Nanobody side chains against a C-lysozyme inhibitor

This site on the C-lysozyme inhibitor from Alcaligenaceae posed a problem of mixed chemistry. Aromatic and aliphatic side chains lay among threonines and charges of both signs, so a binder had to cover nonpolar surface without stranding polar groups. All structures and changes in binding described here came from computation, not experiment.

Target sequence: MNKAFQISILALSTLLTAPATAAEIDGKNITEAAGADNALAAEFQRIMKPITPDAPWVESFGVTTTPEIEAVGGKVYDVYRGCKPNDCPTEVYVLLYDRENNKFVSGAFIRSQFKDLTLTESAITWLGDTNTVRAGAIGKHLY

Starting nanobody: EVQLVESGGGVVQPGGSLRLSCVASRISIALFRMAWYRQTPGNQRDWLATINILGNQYYADSVKGRFTVSRDNAKNTVYLQMNSLRPEDTALYYCRDEFSDYWGQGTLVTVSS

Predicted starting complex, target first:
Amino acid sequence: MNKAFQISILALSTLLTAPATAAEIDGKNITEAAGADNALAAEFQRIMKPITPDAPWVESFGVTTTPEIEAVGGKVYDVYRGCKPNDCPTEVYVLLYDRENNKFVSGAFIRSQFKDLTLTESAITWLGDTNTVRAGAIGKHLY
Amino acid sequence: EVQLVESGGGVVQPGGSLRLSCVASRISIALFRMAWYRQTPGNQRDWLATINILGNQYYADSVKGRFTVSRDNAKNTVYLQMNSLRPEDTALYYCRDEFSDYWGQGTLVTVSS
Repeated sequence: MNKAFQISILALSTLLTAPATAAEIDGKNITEAAGADNALAAEFQRIMKPITPDAPWVESFGVTTTPEIEAVGGKVYDVYRGCKPNDCPTEVYVLLYDRENNKFVSGAFIRSQFKDLTLTESAITWLGDTNTVRAGAIGKHLY
Repeated sequence: EVQLVESGGGVVQPGGSLRLSCVASRISIALFRMAWYRQTPGNQRDWLATINILGNQYYADSVKGRFTVSRDNAKNTVYLQMNSLRPEDTALYYCRDEFSDYWGQGTLVTVSS
């Protein structure tokens, strides 16, 4: 599914730990990635903190898929999406993960309403350090 | 449970065209991002195209310009129009909604050189 692989550079023996940790999340959805990478799990809790009180399902990551890859402004991000269990179309998050710095840099949480299977309303909460370029990249994944 | 049934595969010469169909049941595709993938033996499934609930389309570089994804919400069906087919397009083709772990049987496309 994910066509891009993180290239780990093994320059010296002292560098093997960090690149190998980043490689452990290749091809994993966010639930699996958080199980494999405690830093990723902690970063998820941090960036989703504004959402958790009104959407506690995010603490368990929801229904997730394997990430896509986006190149944005010269950087490559993993794009993680998840949705509300048993009500997937109505609440979705999209997050950009920077593997090099082990950080969820930007994201969005979208709450949507439908009438007769037609989208009638969307409310977006932008998360983290979101500029217009990253917002555009996130927007490709919101719907 | 959700069912997605792919069809329209077959044998075609290089440069030919095929249209694949994916009929969904037990979900309304109007509410979901829908995607096409393909798989050759011994390899993982490769993403090809996505169509979102607003109708915006996204493609892998390997198929951009040759393949077109579309949807007919009234028929609960997603399509993949494949033009300018090449021998390397030979694969099993699958559709899925983006949040499902379910994979159907797929539909086989063979491009004979």

Numbering is sequential along each chain and follows no antibody scheme. At the start, the binder's CDR1 lay against the target's Cys88, Pro89, Phe114 and Leu117, CDR2 gathered around Tyr143, and CDR3 covered Val63 to Thr65 and Arg81 to Cys83. Each round edited the best design so far, called the reference.

Round 1 combined Ser28 to Ala, Leu54 to Arg, Glu98 to Asp and Phe99 to Tyr, giving a far poorer predicted binder. In the reference, binder residues 28 and 54 touched the target's Leu117 and Tyr143, while Phe99 spread across the patch around Arg81. The variant could not be placed reliably, and no single edit could be blamed.

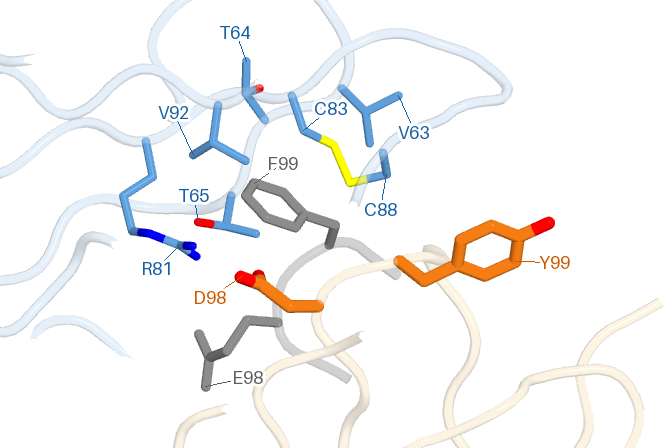
Phe99 to Tyr and Glu98 to Asp, overlaid on the reference pose near Thr65, Arg81 and Cys88, with old side chains gray, new ones orange and target residues blue. Dashes in these pictures mark polar contacts in a single prediction; the description keeps to bonds found in a majority of the models.

In round 2, Leu31 to Glu in CDR1 made a far poorer predicted binder. The leucine had nestled against the target's Pro89, Phe114 and Leu117, and the variant had no dependable binding mode. A carboxylate would probably shed water there without finding a polar partner.

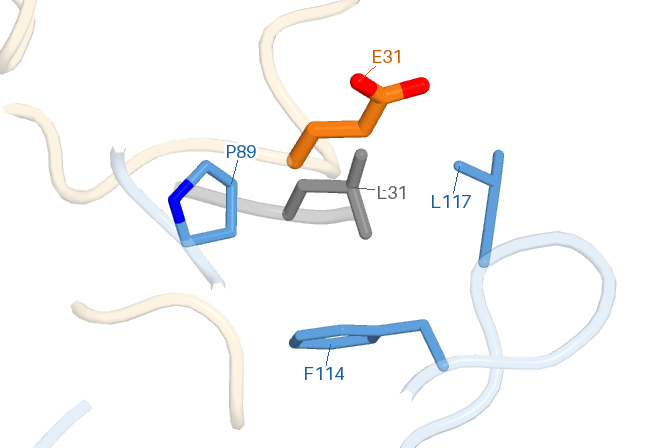
Leu31 to Glu beside the target's Pro89, Phe114 and Leu117.

Round 3 brought Ser28 to Asn, Phe32 to Leu, Asn52 to Glu and Arg96 to Leu, and the result was a much poorer predicted binder. Ser28 had met the target's Leu117, Phe32 its Cys88 and Pro89, and Asn52 its Tyr143; Arg96 had no regular partner. The modelled complex became uncertain. Losing a ring or adding a charge may have hurt, but the edits were not separated.

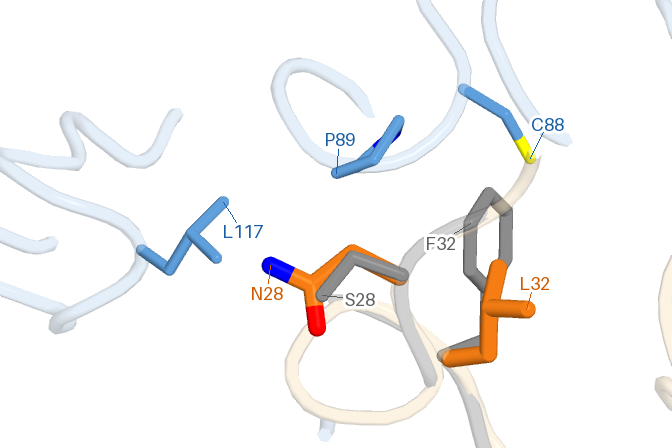
Phe32 to Leu and Ser28 to Asn on the reference pose, with the target's Cys88, Pro89 and Leu117.

Leu31 to Arg, Leu54 to Thr, Tyr58 to Phe and Phe99 to Val together yielded a far poorer predicted binder in round 4. No trustworthy arrangement emerged. The edits charged a nonpolar contact, shrank the side chains facing the target's Tyr143 and Cys88, and removed a hydroxyl near its Lys140, leaving several plausible causes.

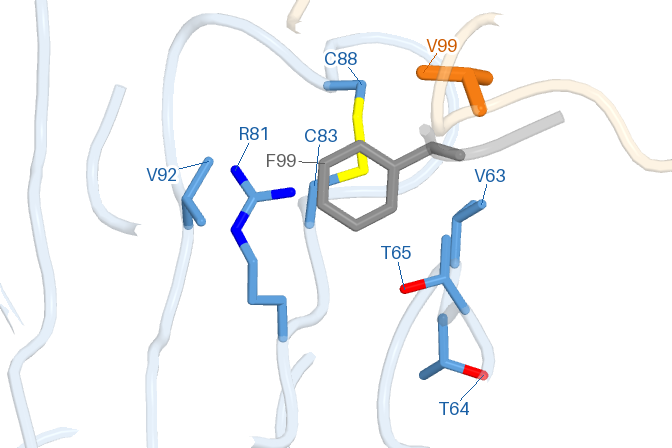
Phe99 to Val on the reference pose, among the target's Val63, Thr65, Arg81 and Cys88.

Round 5, Ser100 to Glu in CDR3, produced a better predicted binder. The serine had made no lasting contact, whereas the longer glutamate reached the target's Cys88. No salt bridge appeared for it, so reach may have mattered more than charge. This variant became the reference.

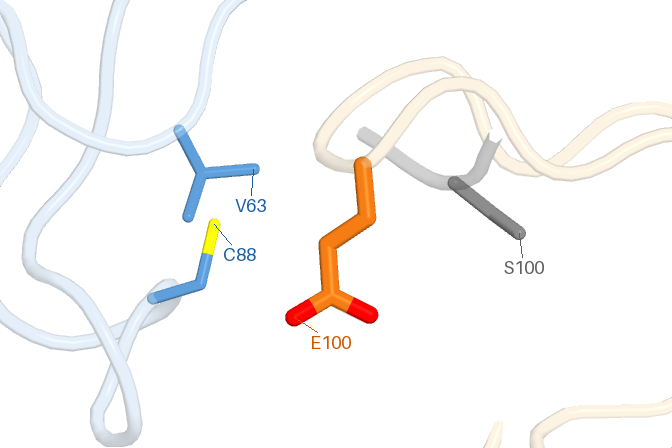
Ser100 to Glu near the target's Val63 and Cys88.

With Ser28 to Trp, round 6 gave a poorer predicted binder. The indole touched only the target's Leu117, as the serine had, so its bulk found no new partner. Elsewhere, the binder's Arg33 gained a hydrogen bond to the backbone of His141, and its Phe99 reached Val92. These contacts did not explain the decline.

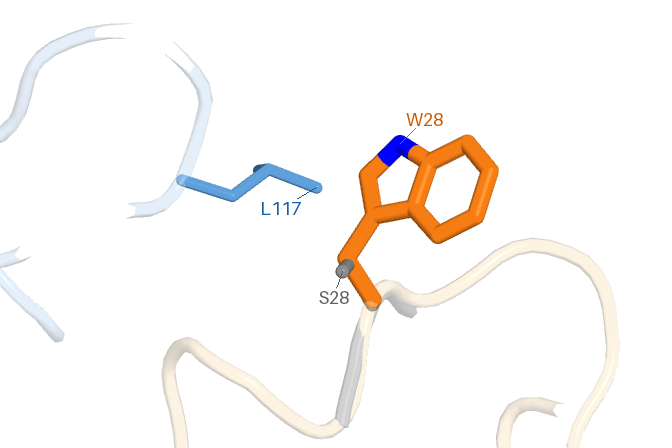
Ser28 to Trp next to the target's Leu117.

Leu54 to Phe in CDR2 led to a poorer predicted binder in round 7. The ring kept the leucine's contact with the target's Tyr143 and added Leu119, while the binder's Arg33 formed a salt bridge with Glu68. The extra contacts did not help; perhaps a rigid, flat ring fitted less comfortably than leucine.

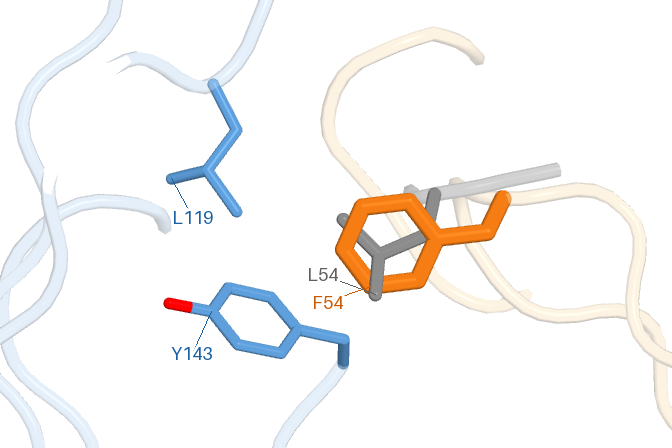
Leu54 to Phe with the target's Leu119 and Tyr143.

Round 8 joined Ala30 to Phe, Ile53 to Phe, Glu100 to Ile and Asp101 to Thr in a far poorer predicted binder, whose placement was unresolved. Ile53 had rested on the target's Phe114 and Tyr143, making a backbone-to-backbone hydrogen bond with the latter. Ala30 had grazed Leu117, Glu100 had touched Cys88, and Asp101 had met Thr65. The new rings might have crowded the interface, though the CDR3 edits could equally have contributed.

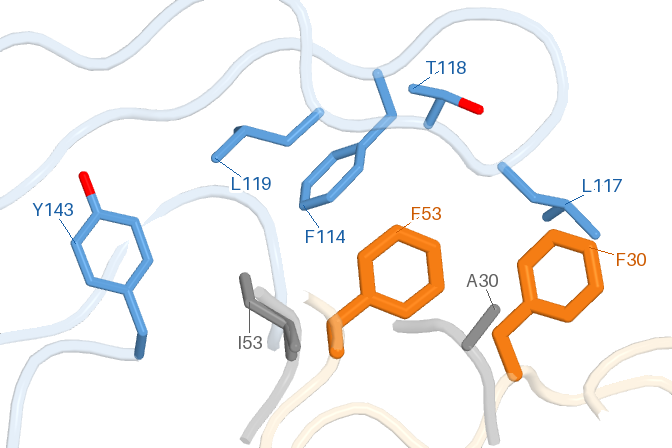
Ile53 to Phe and Ala30 to Phe on the reference pose, near the target's Phe114, Leu117 and Tyr143.

A poorer predicted binder came from Phe99 to Glu in round 9. In this reference, the phenylalanine lay against the target's Arg81, Cys88 and Tyr143. Glutamate kept Cys88 and formed a salt bridge with Arg81, but lost Tyr143. The ion pair apparently could not replace a broad aromatic surface.

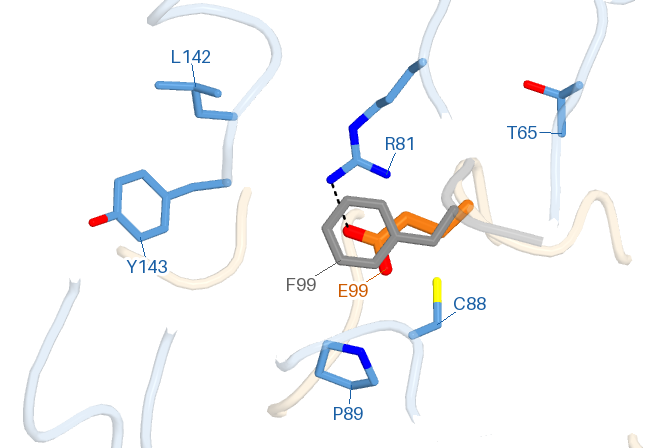
Phe99 to Glu among the target's Arg81, Cys88 and Tyr143.

Round 10 tried Leu54 to Tyr, which was a far poorer predicted binder. The leucine's contact with the target's Tyr143 gave way to an uncertain complex. As with phenylalanine, the ring may have fitted badly, and the hydroxyl could have added crowding or gone without a partner.

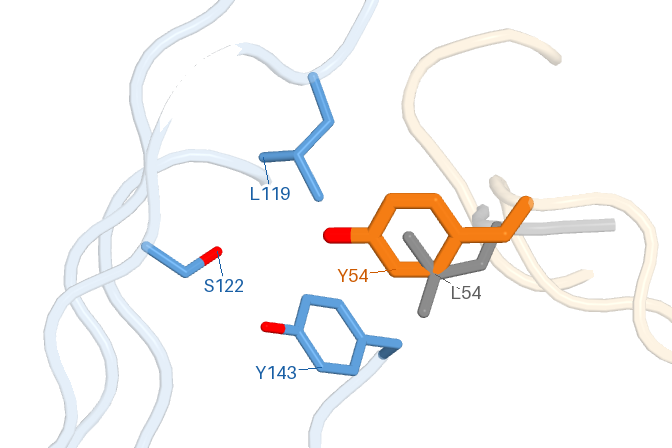
Leu54 to Tyr on the reference pose, beside the target's Leu119, Ser122 and Tyr143.

In round 11, Arg33 to Tyr in CDR1 left a much poorer predicted binder with no reliable placement. Although close to the target's similarly charged Arg81, the arginine had hydrogen-bonded to the backbone of Lys140 and leaned on His141 and Tyr143. Tyrosine probably could not reproduce that combination of flexible reach and hydrogen-bond donation.

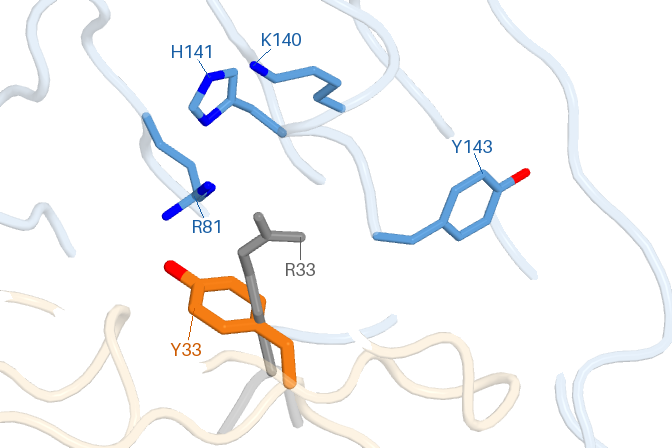
Arg33 to Tyr on the reference pose, with the target's Arg81, Lys140, His141 and Tyr143.

Arg33 to Asp, in round 12, also made a far poorer predicted binder. An acid might have complemented the target's Arg81, yet no credible complex formed. Aspartate is short and cannot donate to a backbone carbonyl, which again suggested that the arginine's link to Lys140 outweighed the nearby repulsion.

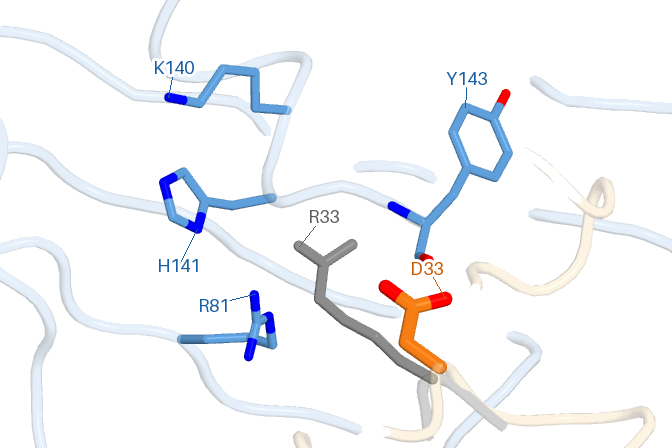
Arg33 to Asp on the reference pose, with the target's Arg81, Lys140, His141 and Tyr143.

Round 13 changed Asp101 to Ser in CDR3, and the variant was a poorer predicted binder. Aspartate had rested against the target's Thr65, while serine only brushed Thr64. The smaller side chain may have fallen short of useful contact.

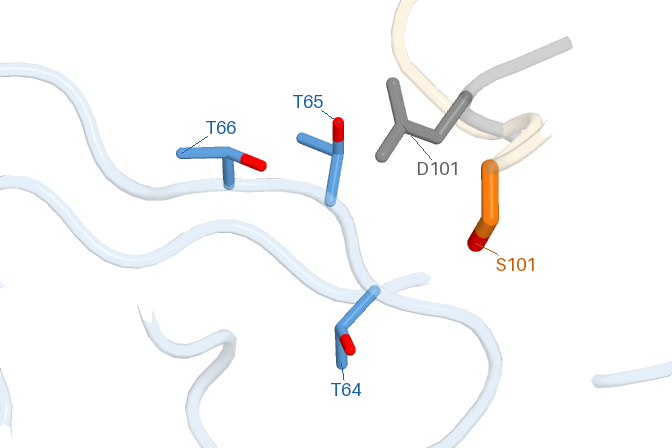
Asp101 to Ser near the target's Thr64, Thr65 and Thr66.

Phe32 to Tyr, Tyr58 to Phe, Phe99 to Trp and Asp101 to Arg made a better predicted binder in round 14. Residue 32 stayed on the target's Pro89, and Phe58 met Lys140, which Tyr58 had not steadily touched in this reference. Trp99 gave up Tyr143 but covered Thr65, Arg81, Gly82, Cys83, Cys88 and Val92. Residue 101 moved from Thr65 to Val63, the binder's Glu100 picked up Thr65, and its Glu98 no longer lay near the target's acidic Glu68. The broad indole was a plausible contributor, but no edit was isolated. All four passed into the new reference.

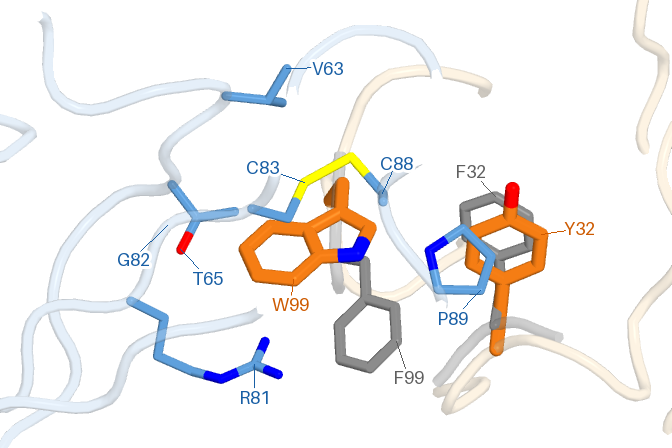
Phe99 to Trp and Phe32 to Tyr with the target's Thr65, Arg81, Cys83, Cys88 and Pro89.

Round 15, Glu98 to Gly in CDR3, gave a better predicted binder and was kept. The glutamate's salt bridge with the target's Arg81 disappeared, and glycine only skimmed Thr65 and Arg81. The binder's Arg33 also lost His141. However, its Glu100 now lay against Thr66 and hydrogen-bonded to both that residue's backbone and side chain. Glycine may have freed the loop to settle into this position.

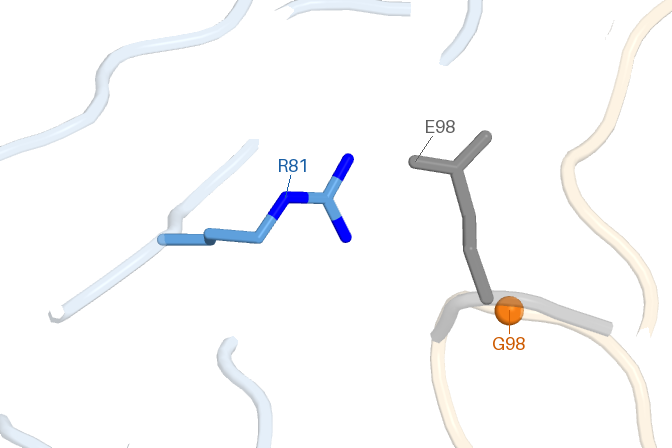
Glu98 to Gly beside the target's Arg81.

That design was the best overall, a far better predicted binder than the start, with a confidently modelled interface. It carried Tyr32, Phe58, Gly98, Trp99, Glu100 and Arg101.

Final nanobody: EVQLVESGGGVVQPGGSLRLSCVASRISIALYRMAWYRQTPGNQRDWLATINILGNQFYADSVKGRFTVSRDNAKNTVYLQMNSLRPEDTALYYCRDGWERYWGQGTLVTVSS

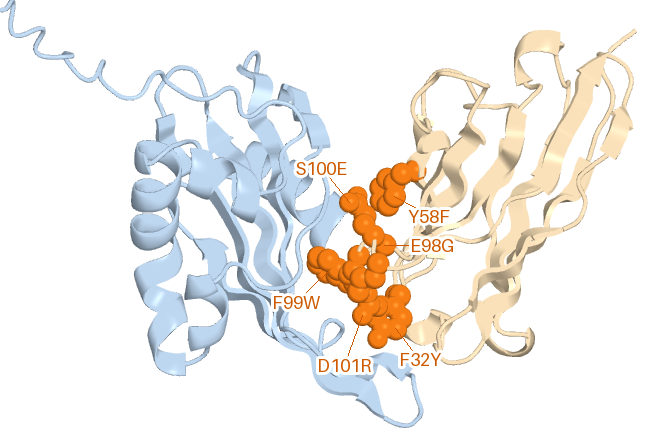
The final complex, with the target pale blue, the binder pale orange and side chains that differ from the start as orange spheres.

For this target, the predictions favored nonpolar Leu31 against the target's Pro89, Phe114 and Leu117, Arg33 reaching the backbone of Lys140, and Leu54 against Tyr143. Ile53 held its backbone bond to Tyr143 in the final model, though it was never edited alone. In CDR3 they favored a large aromatic at 99 over the Arg81 and Cys88 patch, glycine at 98, and glutamate at 100 to engage Thr66. Tyr32, Phe58, Trp99 and Arg101 were supported only as a group. The predictions argued against acids at binder positions 31, 33 and 99, rings at 28, 33 and 54, and serine at 101. A salt bridge to Arg81 was not in itself a reason to keep a residue.